# A nanobody against an acidic surface of a DUF6924 protein

A surface rich in carboxylates poses a particular chemical problem. Its charged groups are costly to strip of water, so a binder must either leave them solvated or supply well-placed partners, while also covering the nonpolar side chains that lie between them. The target here, a DUF6924 domain-containing protein from unclassified Chloroflexota, presented such a site. Its sequence may represent a single domain of the protein.

Target sequence: MDDINSNDATPVIRTDFTDEVTWKKIQRDVAAINIMGFSANVRFIDERQYSGLTGQELLQRIPGLNEYGCVFVADATAMSTVEHHLLVLDPYDPKGKTFRVIPSEAWGVENNLSLANMDYYEFADSADPDGVFRGFK

Starting nanobody (VHH): QVQLVESGGGLVQAGGSLRLSCAASGITDSINRNGWYRQAPGKERELVAGIGVGDGRTYYADSVKGRFTISRDNAKNTVYLQMNSLKPEDTAVYYCAAKVVIRRVKMYWGQGTQVTVSS

Computed backbone of the complex, before any changes:
Amino acid sequence: MDDINSNDATPVIRTDFTDEVTWKKIQRDVAAINIMGFSANVRFIDERQYSGLTGQELLQRIPGLNEYGCVFVADATAMSTVEHHLLVLDPYDPKGKTFRVIPSEAWGVENNLSLANMDYYEFADSADPDGVFRGFK
Amino acid sequence: QVQLVESGGGLVQAGGSLRLSCAASGITDSINRNGWYRQAPGKERELVAGIGVGDGRTYYADSVKGRFTISRDNAKNTVYLQMNSLKPEDTAVYYCAAKVVIRRVKMYWGQGTQVTVSS
């Protein structure tokens, strides 16, 4: 049994296990250091027991997620779309509005929510009409 | 630990104003951000406004921009929500929240205060 809440790095939880090459690309892209020298402080959770679970099911099933500023989910949509955008969960408002983030912008979401510099809804409300946050305009 | 106590709710007619207060006590030096959330009957809780303790930077939901103002008195560890031009759709229980960051972020909630806006 892993102890997710013993690690300070923000979880990225895999829920689709059909494409290992894409999963490796997502890991590289989410953790990449940008041109300003910032990166998301994340830990990748690659456990088949989470296959097919929704964000709400993950929040219910995995204890301690409410000790993170956000949680990322690499689900079937992340694997199948060209941009590989990830679901972003708010562990403090699990039934509320959600948004998705492209991997190259995950650093800003992760850094600001983990430090309580911004609120989850600042990113959710800044997502494009398709629900994907691609940076502040 | 942080304790949050809201006050200032009540019944008001549409177009009226209310000011909510939230006093924080306990280990308050580690509070990084305060917020006001609301939950109407049968609906999910939603963020209304947020404010950073150190930088004073505010955020407002679109539904309240221009009508509500969040502020903080750092000396009193108290956060306020001034609610003007109230509408019946603002009727909800309003919750004060604090995000504390020591090692990781943790959110603390008040018990809530009822705001009822009559038409």
């Amino acid at each position: 049994m892993d102890d997710i809440n013993s690690n300070d790095a923000t979880p990225v939880i895999r829920t689709d296990f059909t494409d290992e090459v894409t999963w490796k690309k997502i890991q590289r892209d989410v953790a990449a250091i940008n041109i300003m020298g910032f990166s998301a402080n994340v830990r990748f959770i690659d456990e088949r027991q989470y296959s097919g679970l929704t964000g709400q099911e993950l929040l219910q099933r995995i204890p301690g997620l409410n000790e993170y500023g956000c949680v990322f989910v690499a689900d079937a949509t992340a694997m199948s779309t060209v941009e590989h955008h990830l679901l972003v969960l708010d562990p403090y408002d699990p039934k509320g509005k959600t948004f998705r983030v492209i991997p190259s912008e995950a650093w800003g979401v992760e850094n600001n929510l983990s430090l309580a510099n911004m609120d989850y809804y600042e990113f959710a409300d800044s997502a494009d009409p398709d629900g994907v946050f691609r940076g502040f305009k | 630990q942080v304790q949050l106590v809201e006050s200032g709710g009540g019944l008001v007619q549409a177009g009226g104003s209310l000011r909510l207060s939230c006093a924080a006590s306990g280990i308050t030096d580690s509070i990084n951000r305060n917020g006001w959330y609301r939950q109407a009957p049968g609906k999910e809780r939603e963020l209304v406004a947020g404010i950073g303790v150190g930088d004073g930077r505010t955020y407002y939901a679109d539904s309240v921009k221009g009508r509500f103002t969040i502020s903080r008195d750092n000396a009193k560890n108290t956060v306020y929500l001034q609610m003007n031009s109230l509408k019946p759709e603002d009727t909800a229980v309003y919750y004060c929240a604090a995000k504390v960051v020591i090692r990781r972020v943790k959110m603390y909630w008040g018990q809530g205060t009822q705001v009822t806006v009559s038409s």

Residues are numbered sequentially along each chain, without an antibody numbering scheme. Every structure was predicted, and every verdict on binding was computed from those structures rather than measured.

In the starting model, the nanobody's CDR1 met the target's L115–D119 segment, with binder R33 forming salt bridges to target D119 and E122. CDR2 lay against the target helix bearing Y121, E122 and D125, while CDR3 reached target D8, E67, Y68 and Y92. A script changed the nanobody, making each variant from the incumbent, the best design up to that point, and comparing the two.

## The acidic patches and their partners

The first variant combined R33→M in CDR1 with R104→Y in CDR3, and was predicted to impair binding severely. R33 had paired with target D119 and E122. R104 had paired with target D8 and E67 and hydrogen-bonded to the backbone of N5, N7 and E67. Neither replacement carries a charge, and the model could no longer place the nanobody reliably. Removing cations from both acidic patches was a plausible cause, though the two effects could not be separated.

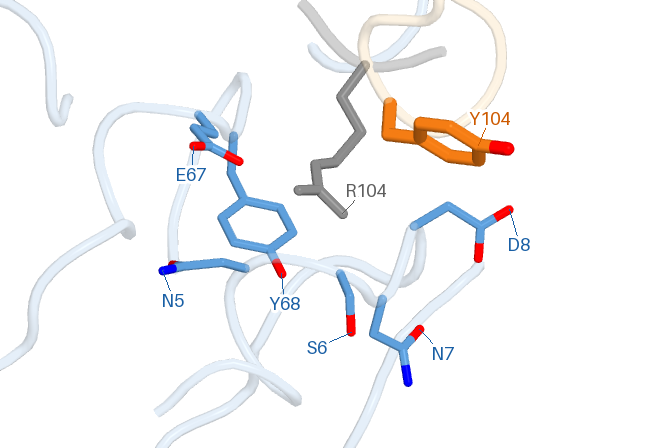
R104→Y beside target N5, N7, D8, E67 and Y68, with the old side chain in gray, the new one in orange and target residues in blue. Throughout, dashed lines are the polar contacts of just the one model drawn; a bond that most other predictions lack is treated as absent in the text.

With R57→Y in CDR2 and R104→K, the modelled interface improved. R57 had touched target M118 and formed a salt bridge with E122, whereas the tyrosine lay against Y121 and E122 and hydrogen-bonded to D125. K104 kept the salt bridge to target E67 and the backbone bond to N5, but not the salt bridge to D8. Nearby, binder V105 gained a backbone hydrogen bond with target E67, while binder N32 lost its bond to L115. Neither change could be credited alone, and both passed into the new incumbent.

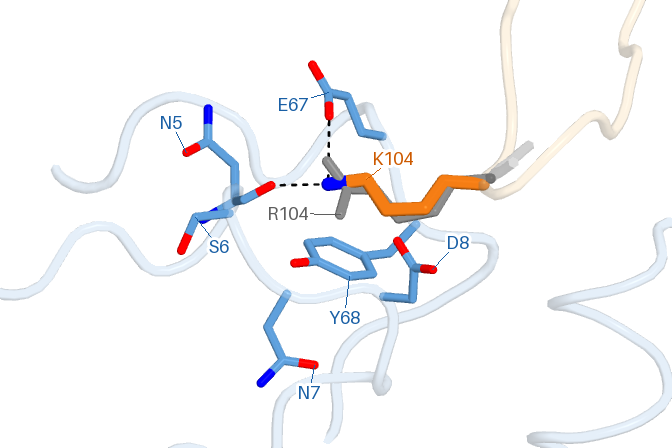
R104→K among target N5, D8, E67 and Y68.

R33→L together with K99→N in CDR3 made the nanobody far less likely to bind, by the model. Both original residues had formed salt bridges with target D119. Without them the nanobody adopted a different pose, with L33 against target K25 and N99 hydrogen-bonded to D19 and T22. This suggested that cations around D119 helped to hold the original orientation.

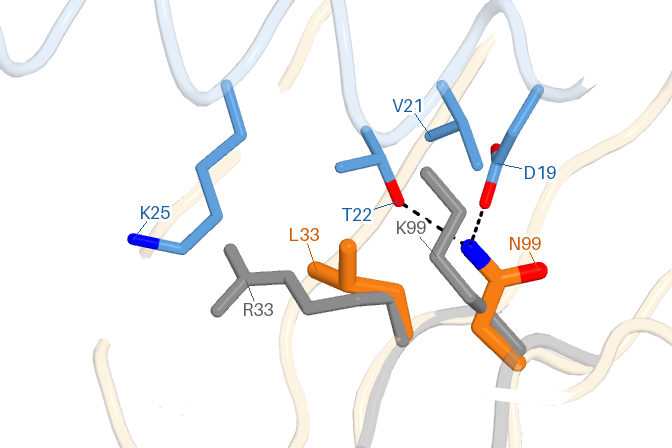
R33→L and K99→N near target D19, T22 and K25, with the old binder laid onto the new pose.

Two conservative changes, D55→E in CDR2 and V101→I in CDR3, were computed to be unfavorable. D55 had sat near the similarly charged target E122, and the longer glutamate only grazed N117. I101 covered target L115 and A116 just as valine had. Framework residue R45 gained a salt bridge to target D93, but binder Y57 lost its packing against Y121 and E122, which may have mattered more.

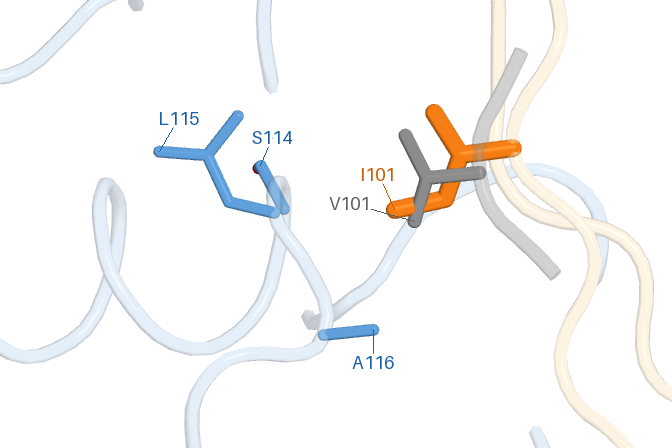
V101→I next to target S114, L115 and A116.

A variant carrying N32→L, D55→S and Y57→R was expected to be a much weaker binder. L32 made only glancing contact with target L115 and A116, where asparagine had rested against A116. S55 removed a negative charge near target E122 but found no lasting partner. R57 returned to target M118 and E122, giving up the tyrosine's contacts with Y121 and D125. Better apparent charge complementarity was thus not enough to rescue this combination.

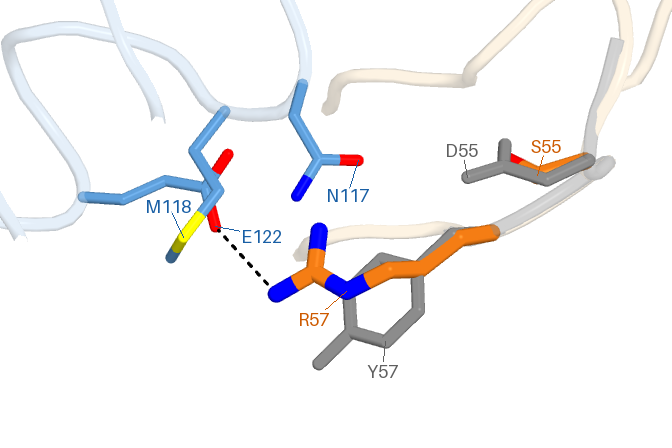
Y57→R and D55→S near target N117, M118 and E122, with the old binder laid onto the new pose.

## CDR3 near Y92 and CDR1 near D119

On its own, V105→L in CDR3 was predicted to improve binding. Valine had touched target Y68 and Y92 and shared a backbone hydrogen bond with E67, and leucine retained only the Y92 contact. Binder N32 regained its bond to the backbone of target L115, but other CDR3 contacts with A116 and E67 disappeared. The contacts did not readily explain the gain. L105 was carried forward in the incumbent.

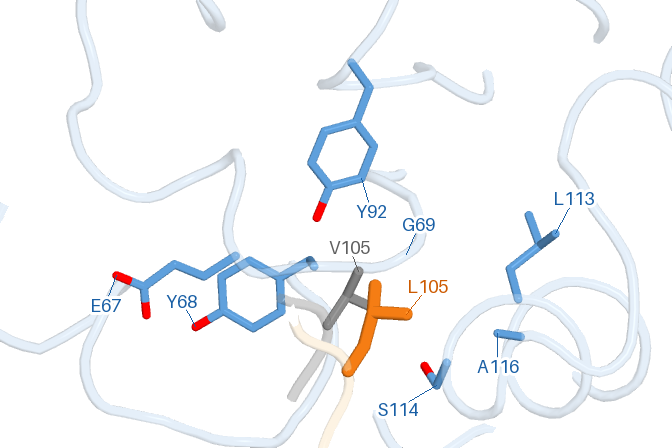
V105→L with target E67, Y68 and Y92 around it.

The modelled interface deteriorated with the single change R33→Y. Arginine had hydrogen-bonded to the backbone of target A116 and N117, lain along M118 and formed salt bridges with D119 and E122. Tyrosine merely rested against D119. A guanidinium group can donate hydrogen bonds in several directions while offsetting negative charge, and a phenol was presumably a poor substitute.

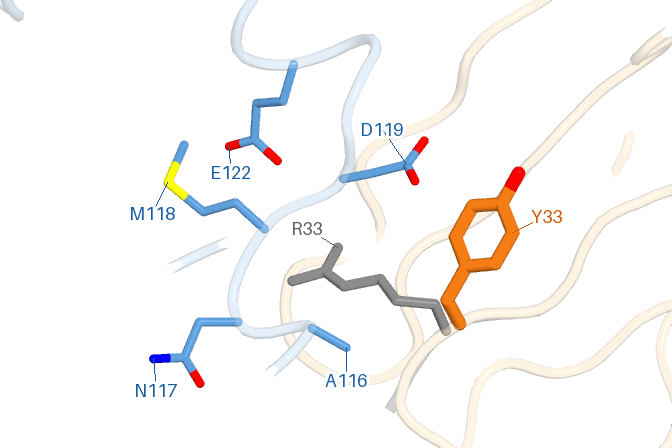
R33→Y facing target A116, N117, M118, D119 and E122.

Y57→E, Y59→L and L105→F together were computed to be strongly unfavorable. E57 replaced the tyrosine's packing and its hydrogen bond to target D125 with a negative charge beside E122. L59, also in CDR2, touched target D119 instead of Y121. F105 spread beyond target Y92 to Y68, G69 and S114. Repulsion and the loss of both CDR2 rings probably outweighed that broader contact, although phenylalanine was never tested alone.

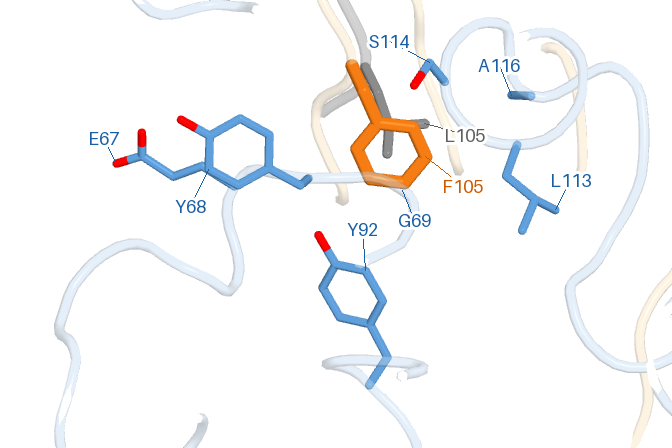
L105→F among target Y68, G69, Y92 and S114.

The combination of N32→S, R33→Y and L105→I was also predicted to impair binding greatly. S32 lost the hydrogen bond to the backbone of target L115, and Y33 again contacted only D119. I105 stayed against target Y92 and restored the backbone bond with E67. Because the result was poorer than for R33→Y alone, the other changes apparently added to the cost, perhaps by further loosening CDR1.

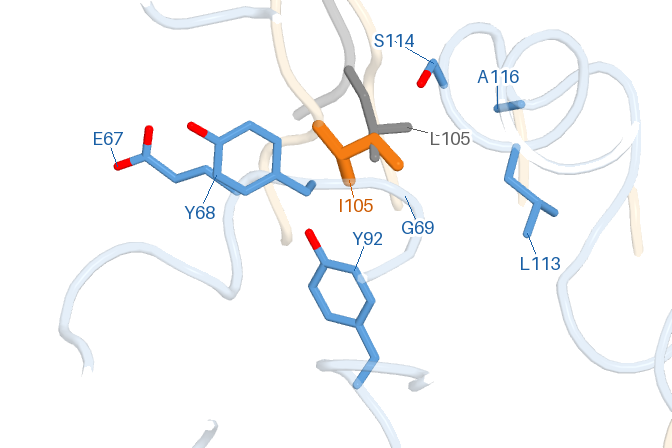
L105→I near target E67 and Y92.

## CDR2 and the Y121–D125 helix

Y59→F left predicted binding essentially unchanged. Both rings lay against target Y121, so the hydroxyl appeared to contribute little in this background. The incumbent kept its tyrosine.

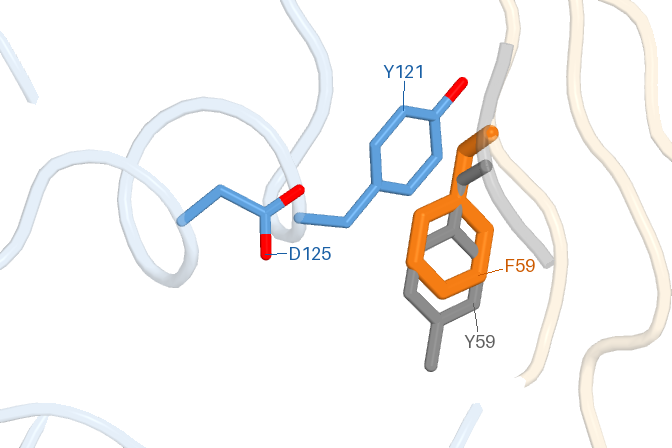
Y59→F alongside target Y121 and D125.

Y57→P gave a nanobody that was less likely to bind, by the model. Proline touched target M118 but did not replace the tyrosine's contacts with Y121, E122 and D125. It has neither the reach nor the hydrogen-bond donor of tyrosine, and it may also have constrained the loop. Binder Y59 picked up a contact with target E122, evidently without making good the loss.

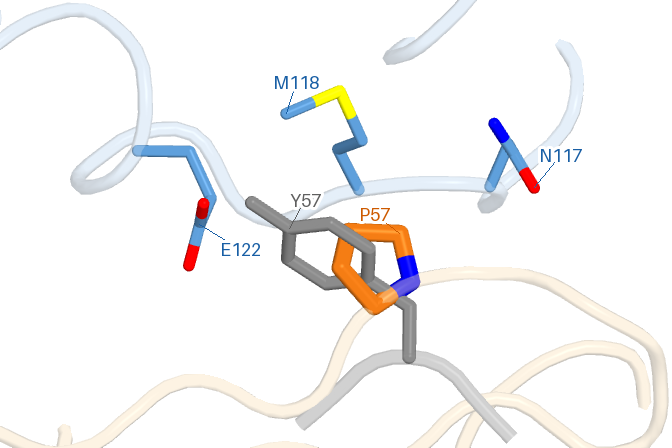
Y57→P near target N117, M118 and E122, with the old binder laid onto the new pose.

When G50→D, D55→E and Y59→R were introduced together in CDR2, the modelled interface deteriorated sharply, and no dependable arrangement of the complex emerged. G50 had just brushed target Y121, Y59 had lain against it, and D55 had been near E122. Putting charged side chains around that aromatic ring, one of them where glycine had taken up almost no room, may have been both crowded and costly to desolvate.

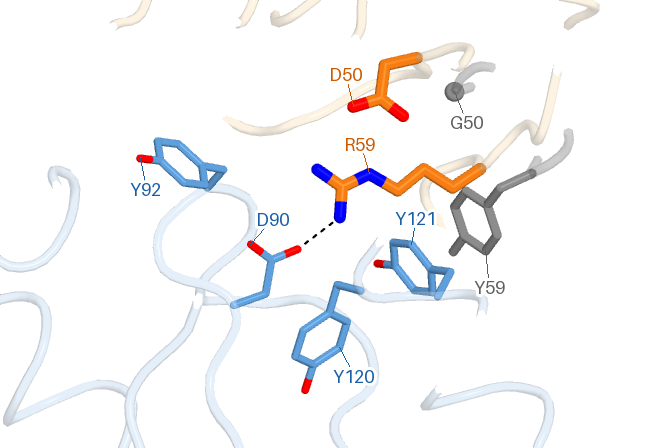
Y59→R and G50→D with target D90, Y92, Y120 and Y121.

The single change Y57→K was expected to yield a far weaker binder. Although a cation might seem well suited to target E122 and D125, lysine made no persistent contact with the target. Binder R33 also lost its backbone bond to target A116, and framework residues Y37 and L47 lost interactions with Y92 and D93. Together with the proline result, this implied that position 57 benefited from a ring and hydroxyl that fitted the helix, and that positive charge could not stand in for them.

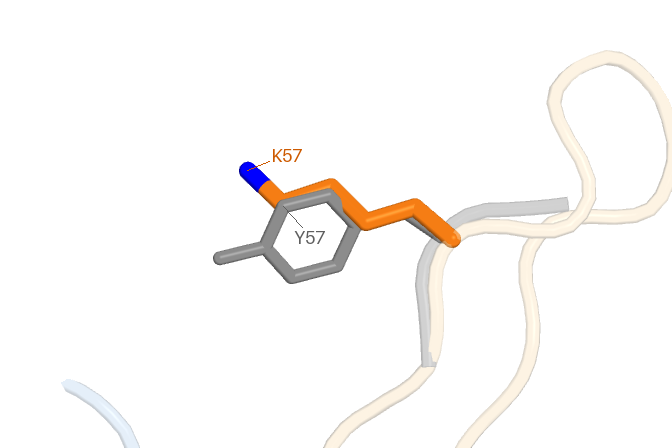
Y57→K with the old binder laid onto the new pose and no target residue close enough to be drawn.

## CDR1 and the L115–D119 segment

N32→V, combined with R103→Y and M107→D in CDR3, was computed to be highly unfavorable, and the complex could not be modelled with confidence. Valine lacks the amide of N32, which had bonded to the backbone of target L115. Tyrosine removed the charge that had paired with target D8, and aspartate put a carboxylate where methionine had covered target Y92. Any of these could have contributed.

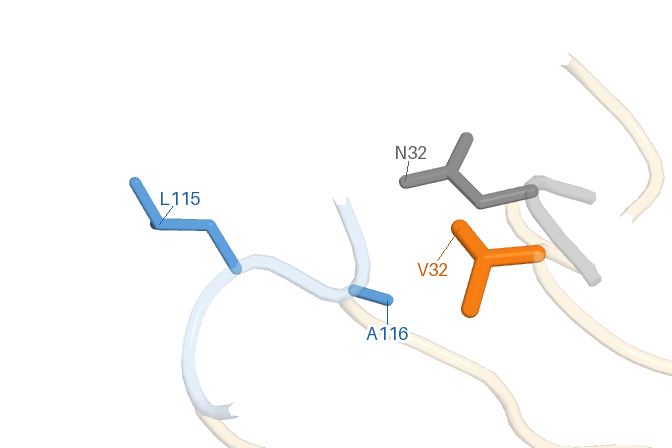
N32→V beside target L115 and A116.

R33→F was predicted to impair binding. Like tyrosine, phenylalanine rested against target D119 and gave up the arginine's salt bridges and its bonds to the A116 and N117 backbone. Nonpolar bulk seemed to offer little to this polar site.

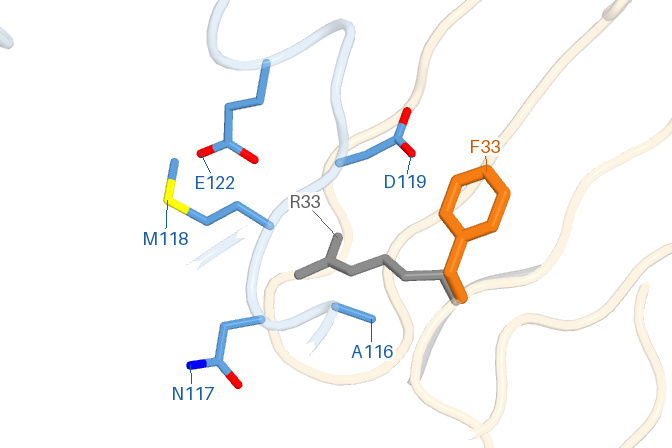
R33→F against the target's A116–D119 segment and E122.

R33→S likewise produced a variant expected to be a weaker binder. Serine hydrogen-bonded to target D119, and binder N32 gained a bond to the A116 backbone, but nothing replaced the salt bridges. Since a small polar residue fell short as the aromatic ones had, arginine's combination of reach, charge and donors was the likely advantage.

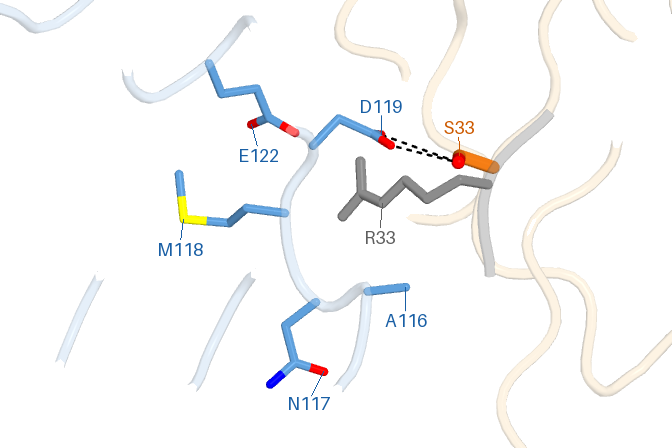
R33→S near target A116, N117, D119 and E122.

With S30→N and N32→K in CDR1 and R103→T in CDR3, the nanobody was more likely to bind, by the model. Position 30 made no sustained contact before or after. K32 preserved the bond to the target's L115 backbone and the contact with A116, and added a hydrogen bond to N117, while binder R33 gained one to the M118 backbone. T103 gave up the salt bridge to target D8, and binder K99 lost its own to D119. Fuller hydrogen bonding by CDR1 may have outweighed these losses, but no change was isolated. All three were retained.

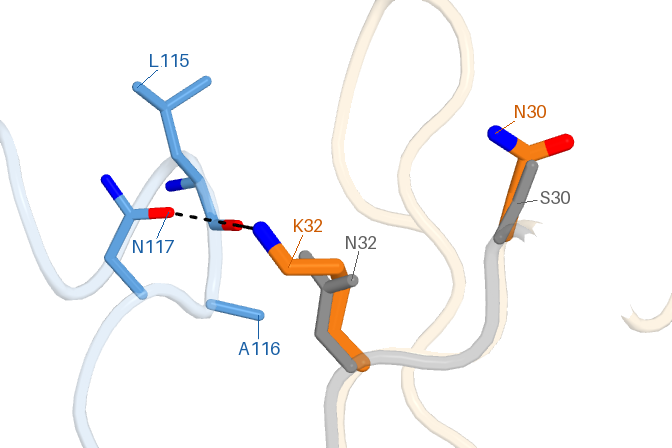
N32→K and S30→N near target L115, A116 and N117.

## The resulting interface

This variant was the best design overall, differing from the start by S30→N, N32→K, R57→Y, R103→T, R104→K and V105→L. Its interface was modelled with confidence, and it was expected to be a much stronger binder than the starting nanobody.

Final sequence: QVQLVESGGGLVQAGGSLRLSCAASGITDNIKRNGWYRQAPGKERELVAGIGVGDGYTYYADSVKGRFTISRDNAKNTVYLQMNSLKPEDTAVYYCAAKVVITKLKMYWGQGTQVTVSS

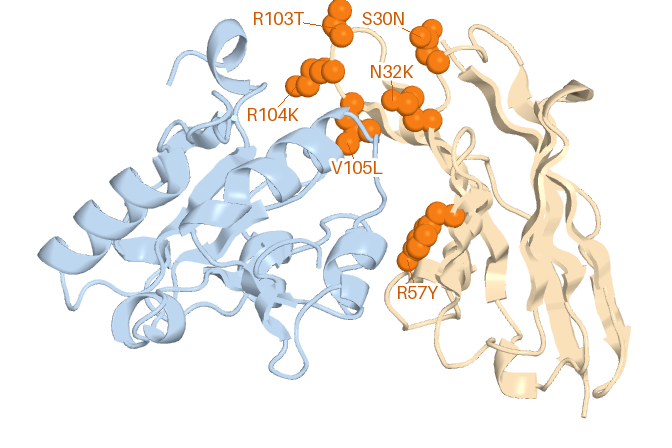
The whole final complex, with the target in pale blue, the binder in pale orange and side chains that differ from the start as orange spheres.

The predictions favored hydrogen-bond donors facing the target's L115–D119 segment. The clearest case was arginine at binder position 33, which in the final model bonded to the backbone of A116, N117 and M118 and paired with E122. Beside it, position 32 held a side chain able to donate hydrogen bonds, asparagine or lysine, in every incumbent. Against the target helix, the models preferred tyrosine at binder position 57, reaching D125, and accepted either tyrosine or phenylalanine at 59, covering Y121.

In CDR3, the favored designs kept a cation at 104 near target D8 and E67, while the one at 103 could be given up in the final combination. Leucine was preferred to valine at 105, for reasons the contacts left unclear. Binder V101 covered target L115, and binder Y37, K99 and M107 surrounded target Y92.

The predictions argued most directly against aromatic or small neutral residues at 33 and against proline or lysine at 57. Less certainly, because the evidence came from combined changes, they disfavored removing the donor at 32 and placing new carboxylates beside target Y92, Y121 or E122. Acidic as this target was, the models did not reward positive charge everywhere, and favored it where the side chain could reach a carboxylate or an exposed stretch of backbone.